A lysine on a loop, just ahead of a proline and a valine, marks the site on this target, an ANTAR domain-containing protein from Bacillota. Beside it lies a helix with small and hydrophobic side chains on its face. Every structure here is computed, and every binding verdict comes from a prediction of the interface rather than a measurement.

Target sequence: METALIVSSTDAGIKALFGLLKDLHLSDVQFAMNSGEARRRLAGQSYDLAVINTPLRDEFGNDLACRIAETTLAGVVLLVKAEHAAQIDAKVQPSGVFVLEKPVSRSMFQYTVRMMDAMEHRLRLLKRENKRLQGKIEEIRLVDRAKLVLMECLKMSEESAHYYIEHQAMNMRCTKTEIAQSVIRTYKN

Starting binder, a 64-residue minibinder: MSRRDRRRMDRAFSELLREFYESGIPFSIDQFEEALIDRVGDEELAREYMDMAGDRLEDFQDRN

The predicted pose of the binder on its target:
């Protein structure tokens, strides 16, 4: 966790939140005083953490929090007065926004962010594995198409078409996807 | 410190204190003083005021 965005309607709120974040030793902390400015900051760079102190001047802040959680990898903390916390939590929890009641204790804030950081690392690993598996599924589909082309056009058995693709990938130091694409281009055109 | 300067600082102090407490986030005396300096644009005046008023801020923080 290296970058954070602070969103708070007053300079006092920004300074206080910056003080809470100091113990995290972040390399870059940016701030915004309303949701419009926050959205502009988000368009310009990514963040590991977003902390939103409600209410903001141009909106309450729960919609901004949900948007960040749904469209970025940032952990999102939404600070809400106790009287609103249960209602807001019910609305934003499905988006993965973490609600903290004001007044905020230093220890609760620090613990929450440390836990979010640890979970973020786990989620990044799962996302990489998911992308790898999706790539493998697409490779299987493409290789199966190429096998059918070889069987139809060159009268190969399924076993021979399978061996051909694997052998060519090894010999040419290419992926099976690359070989399958070449087969499809060569014989179905 | 002039009477006019004292009234100016009293107003800025009260406004800023309300803003920090309404934020709902813990803050230090150093953070408050820095914000007061920024609010009034006069570091020497703000530090002089805080020397007189700092005990009130500490007492108030201890209750909250």
């Amino acid at each position: 966790m290296e970058t954070a965005l602070i969103v708070s309607s007053t300079d006092a709120g920004i300074k206080a939140l910056f003080g809470l974040l100091k113990d995290l030793h972040l390399s870059d902390v940016q701030f915004a005083m309303n949701s419009g400015e926050a959205r502009r900051r988000l368009a310009g760079q990514s963040y590991d953490l977003a902390v939103i102190n409600t209410p903001l001047r141009d909106e309450f802040g729960n919609d901004l929090a949900c948007r960040i959680a749904e469209t970025t990898l940032a952990g999102v903390v939404l600070l809400v007065k106790a009287e609103h916390a249960a209602q807001i939590d019910a609305k934003v929890q499905p988006s993965g926004v973490f609600v903290l009641e004001k007044p905020v204790s230093r220890s609760m804030f620090q613990y929450t962010v440390r836990m979010m950081d640890a979970m973020e690392h786990r989620l990044r690993l799962l996302k990489r594995e998911n992308k790898r598996l999706q790539g493998k599924i697409e490779e299987i589909r493409l290789v199966d198409r190429a096998k059918l082309v070889l069987m139809e056009c060159l009268k190969m058995s399924e076993e021979s078409a399978h061996y051909y693709i694997e052998h060519q990938a090894m010999n040419m130091r290419c992926t099976k996807t690359e070989i399958a694409q070449s087969v499809i281009r060569t014989y179905k055109n | 410190m002039s009477r006019r300067d004292r009234r100016r600082m009293d107003r800025a102090f009260s406004e800023l204190l309300r803003e920090f407490y309404e934020s709902g986030i813990p803050f230090s005396i150093d953070q408050f003083e820095e914000a007061l300096i920024d609010r009034v644009g006069d570091e020497e005046l703000a530090r002089e005021y805080m020397d007189m008023a700092g005990d009130r801020l500490e007492d108030f923080q201890d209750r909250n």

The binder's first helix rests F20 on target A12 and A16, while the backbone of its S23 hydrogen-bonds to target N53 and to that lysine, K102. In the following loop, G24 pairs backbones with target V104, and I25 and P26 cover a hydrophobic patch. The second helix lies along target K15. Each design mutates the incumbent, the best binder so far, and is compared with it.

Swapping in E34→L/A35→I is predicted to leave a much weaker binder. Both positions are on the second helix, where A35 packs against target K15 and E34 only grazes it. The variant has no reliable pose. Extra hydrophobic bulk beside a charged residue may fit poorly, but neither mutation is isolated, and the starting design stays.

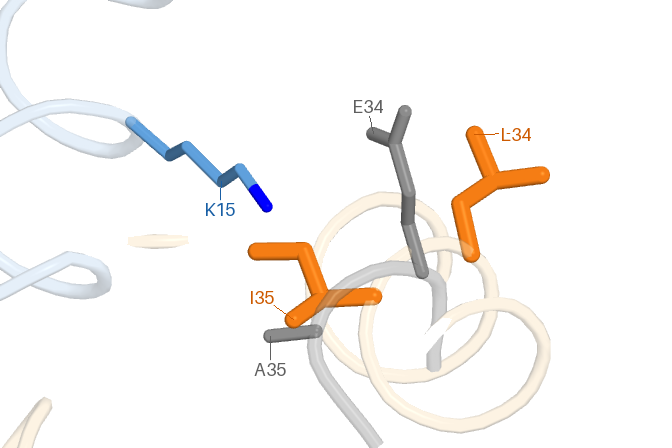
E34→L/A35→I beside target K15, with old side chains in gray, new ones in orange and target residues in blue. Dashes in these pictures mark polar contacts in a single prediction; the text goes by what most predictions agree on, which may be fewer bonds.

Against the target, E19→P/S23→Y makes for a far worse predicted binder, with no dependable placement. On the first helix, E19 lightly touches target T10 and A12, and S23 sits close to N53 and K102. Proline can disrupt a helix, and tyrosine may crowd a space that holds serine. Either could be responsible, and both are dropped.

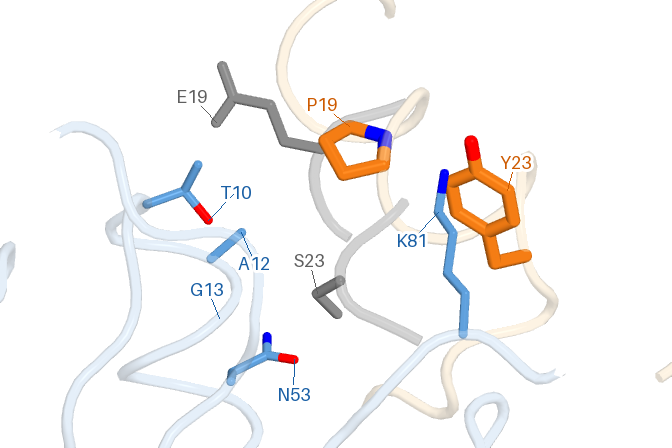
E19→P/S23→Y laid onto the earlier pose, near target T10, A12, G13, N53 and K81.

With E19→M/F20→M, predicted affinity falls steeply and the complex becomes uncertain. The aromatic ring of F20 covers the small target residues A12 and A16, and a flexible methionine may cover them less well. Position 19 loses its charge at the same time, so the cause remains open. The incumbent holds.

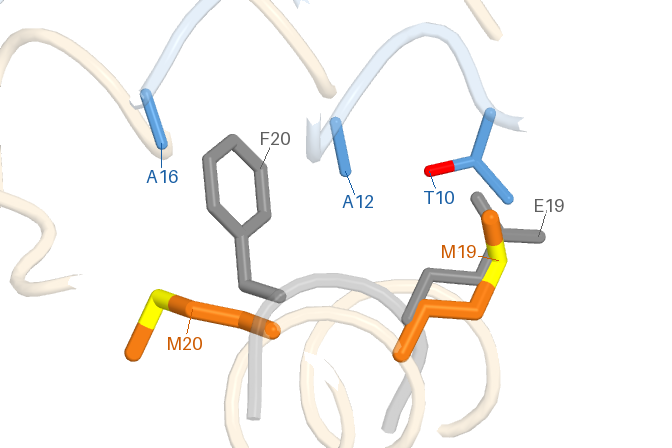
E19→M/F20→M with target T10, A12 and A16.

For G24→L/Q31→R, the computed binding call is greatly weakened, and no pose can be trusted. Binder G24 supplies the backbone bond to target V104, while Q31, on the second helix, hydrogen-bonds to the backbone of target K15. Arginine would bring positive charge beside that lysine, and leucine might disturb the loop. Neither is kept.

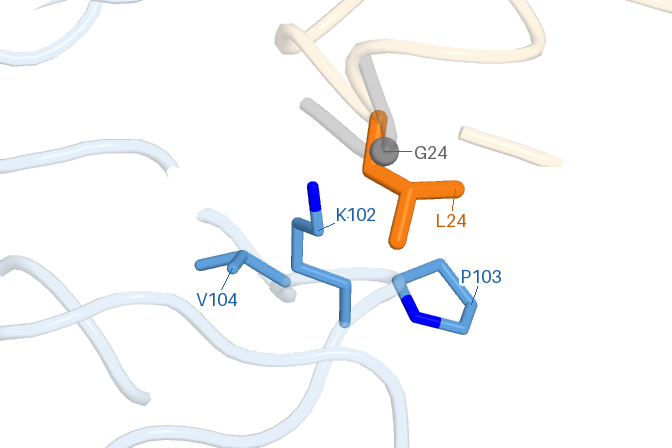
G24→L laid onto the earlier pose, beside target K102, P103 and V104.

Looking at F20→A/E22→M/S23→D, the predicted verdict is strongly unfavorable, again without a settled pose. Alanine removes the ring that covers target A12 and A16, methionine replaces an acid that brushes target K102, and aspartate puts a charge near target N53. Lost packing is a plausible cause, though the three mutations cannot be separated. The starting design remains the incumbent.

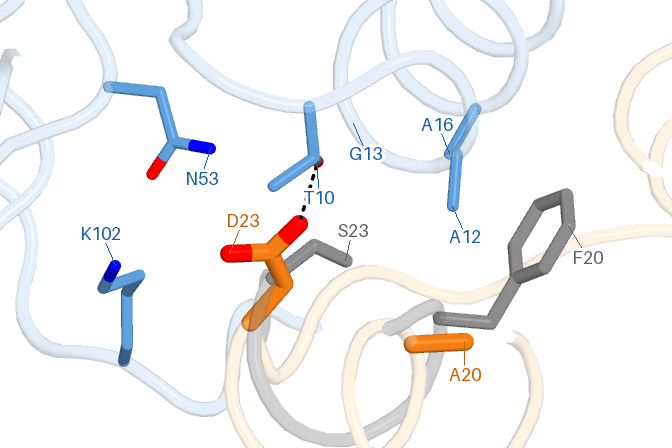
F20→A and S23→D among target T10, A12, G13, A16, N53 and K102.

Swapping in G24→Y/Q31→E is expected to leave a far weaker binder, which cannot be placed reliably. The residues replaced are those that bond to the backbones of target V104 and K15. Glutamate should suit a nearby lysine, so suspicion falls on the large ring in the loop, but this design cannot confirm it. Both are discarded.

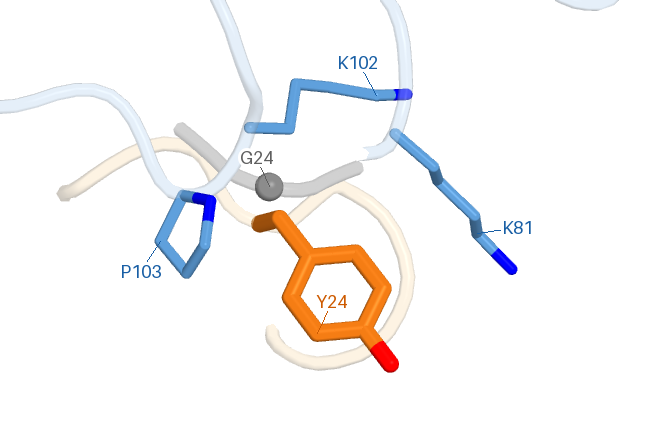
G24→Y near target K81, K102 and P103.

Against the target, S14→E/S23→E makes for a better predicted binder. Position 14, on the first helix, has no steady contact before or after. In place of serine's backbone bonds, E23 hydrogen-bonds to target T10 and N53 and packs on G13, and binder E34 now leans on target K15. Glutamate's reach into this polar spot probably explains the gain, though it is not tested alone. Both mutations enter the incumbent.

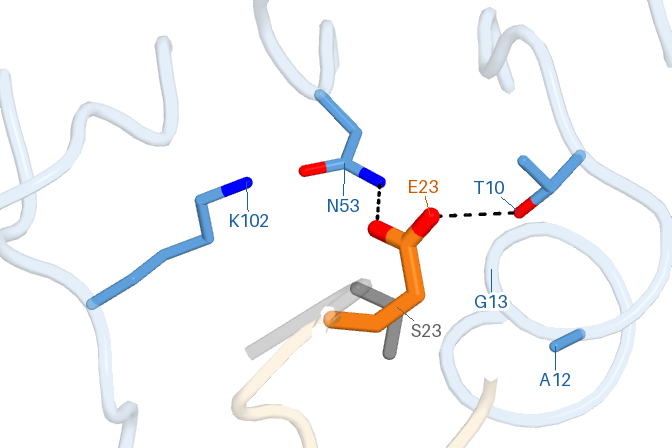
S23→E with target T10, A12, G13, N53 and K102.

With G24→Q, predicted affinity rises. Glutamine keeps the backbone bond to target V104 and adds packing against K102 and P103. Binder E23 gains a backbone bond to K102 and I25 packs against it too, although P26 loses contact with target L20. The loop evidently does not need glycine, and a slender polar side chain seems to fit along the target's own loop. This is the new incumbent.

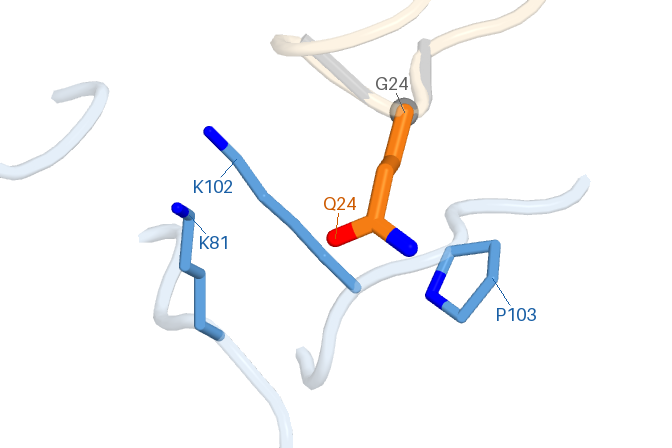
G24→Q beside target K81, K102 and P103.

For E23→D, the computed binding call is weakened. Aspartate still hydrogen-bonds to target T10 and N53 and adds a bond to the backbone of G13. However, it loses glutamate's packing on T10 and G13, along with the backbone bond and salt bridge that E23 makes to K102 in the incumbent. Binder I25 also slips off target L20 and K102. The charge is unchanged, so the shorter reach is the likely problem. E23 stays.

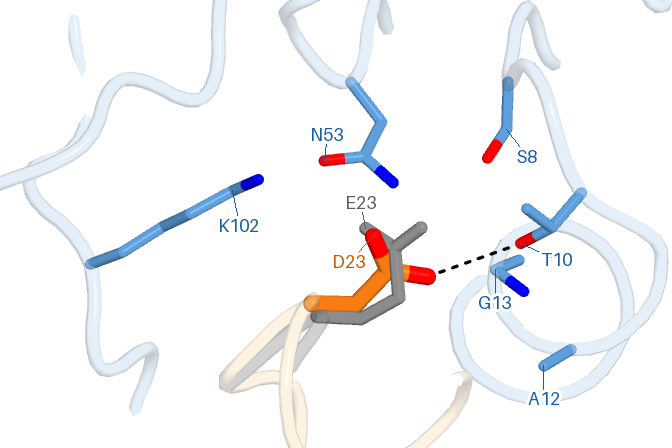
E23→D among target S8, T10, A12, G13, N53 and K102.

Looking at E23→D/P26→Y/A35→I, the predicted verdict is heavily unfavorable, with no credible pose. Aspartate alone costs less than this, which suggests further harm from the other mutations. Tyrosine replaces a rigid loop proline that packs on target V104, and isoleucine enlarges the residue against target K15. None carries forward.

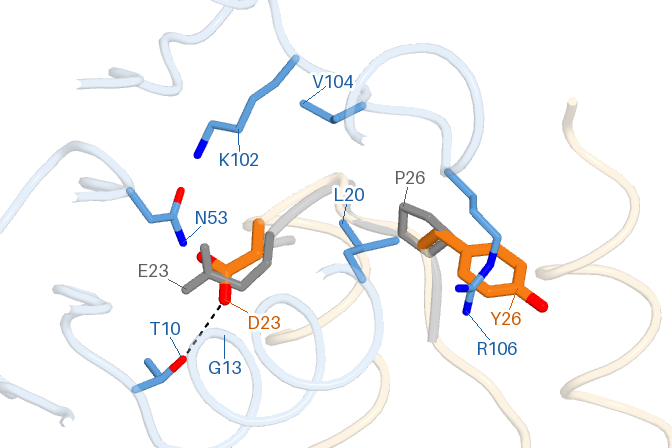
E23→D and P26→Y with target T10, G13, L20, N53, K102, V104 and R106.

Swapping in E22→D/Q31→E/A35→V is predicted to leave a stronger binder. Position 22 only skims target K81 with either acid. Q31, by now just brushing the target helix, becomes a glutamate that packs on K15, and V35 reaches target D11 as well as K15. The salt bridge to K15 passes from binder D38 to E34. Acids and a modest hydrophobic group seem to suit this lysine, whose charged tip sits on a hydrocarbon stem. No single mutation earns the credit, and all three join the incumbent.

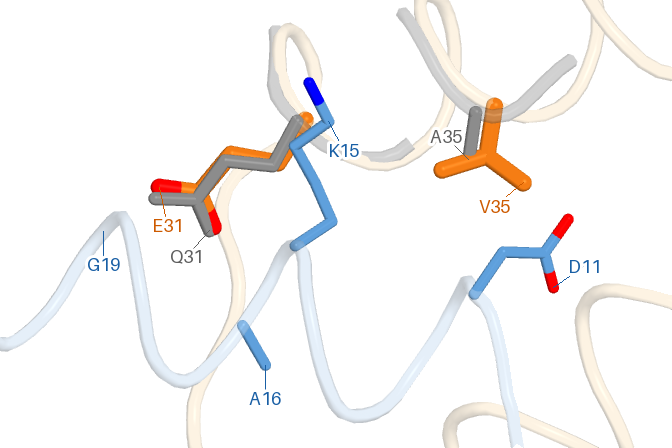
Q31→E and A35→V along target D11, K15, A16 and G19.

Against the target, R7→A/D30→E makes for an essentially unchanged binder in the prediction. These positions, on the first and second helices, have no lasting target contact in either form, which fits the flat result. The incumbent is retained.

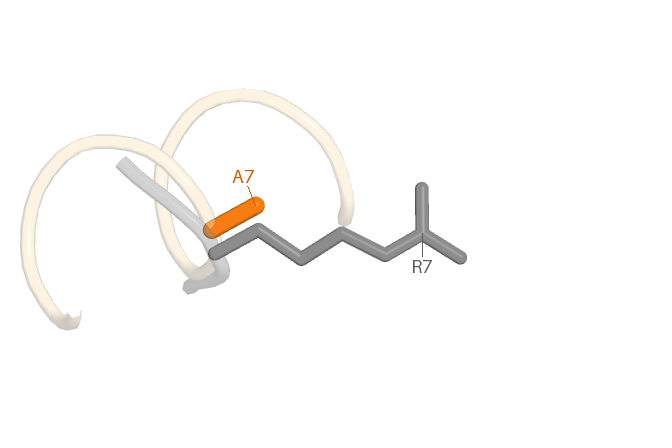
R7→A, with no target residue close enough to draw.

With E23→Q/R39→K, predicted affinity falls. Glutamine keeps the hydrogen bonds to target T10 and N53 and packs on A12 and G13, but loses both the salt bridge and the backbone bond to K102. Binder I25 leaves K102 too. On the second helix, the incumbent's R39 forms a salt bridge with target D11, which lysine does not maintain. Either lost charge pair could matter, and the design is set aside.

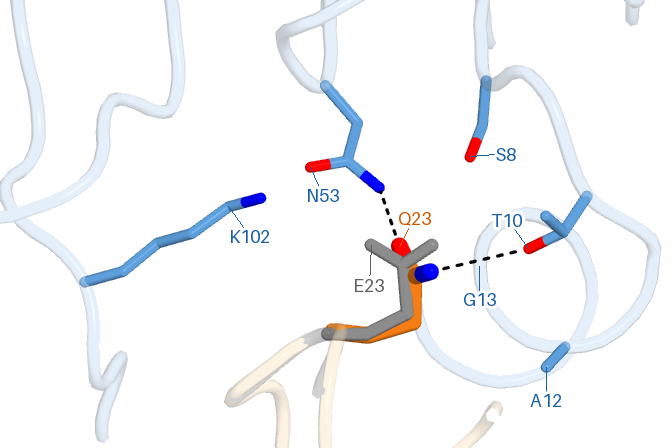
E23→Q among target S8, T10, A12, G13, N53 and K102.

For E23→Y/R39→N, the computed binding call is severely weakened, and the pose is unresolved. The mutations remove the charges that pair with target K102 and D11. Tyrosine at 23 again accompanies a large drop, which suggests that the spot cannot hold a ring, although it never appears alone. The incumbent stands.

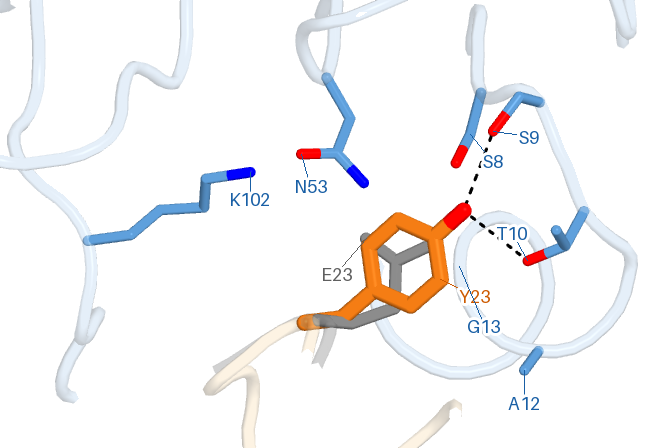
E23→Y with target S8, S9, T10, A12, G13, N53 and K102.

Looking at E58→R, the predicted verdict is about neutral. This third-helix position makes no steady contact with either charge, so the reversal probably goes unnoticed by the target. It is not adopted.

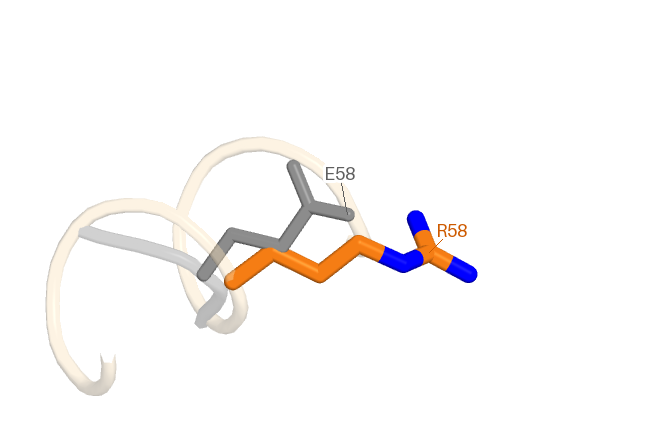
E58→R, with no target residue within drawing range.

The best design overall carries S14→E/E22→D/S23→E/G24→Q/Q31→E/A35→V. It is predicted to bind far better than the start, and its modelled interface is confident.

Final binder: MSRRDRRRMDRAFEELLREFYDEQIPFSIDEFEEVLIDRVGDEELAREYMDMAGDRLEDFQDRN

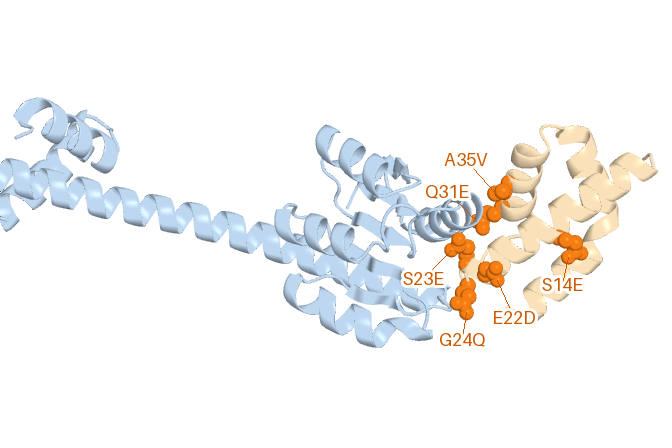
The whole final complex, with the target in pale blue, the binder in pale orange and side chains that differ from the start as orange spheres.

The predictions favor a binder built around the end of its first helix and the following loop. Position 23 is best as glutamate, long enough to reach target T10 and N53 while pairing with K102. Position 24 benefits from glutamine, lying along target K102 and P103 with its backbone bonded to V104. Hydrophobic cover comes from binder F20 on target A12, I25 on A16, L17 and L79, and P26 on L20 and V104. On the second helix, the favored arrangement surrounds target K15 with acids at 31 and 34 and a valine at 35, while R39 pairs with target D11.

The clearest thing to avoid is shortening the acid at 23. Predicted binding also suffers with glutamine or tyrosine at 23, leucine or tyrosine at 24, tyrosine at 26, isoleucine at 35, and replacement of F20 or R39, though all of these appear only alongside other mutations. The changes tried at 7, 30 and 58, which make no steady target contact, offer no clear predicted gain.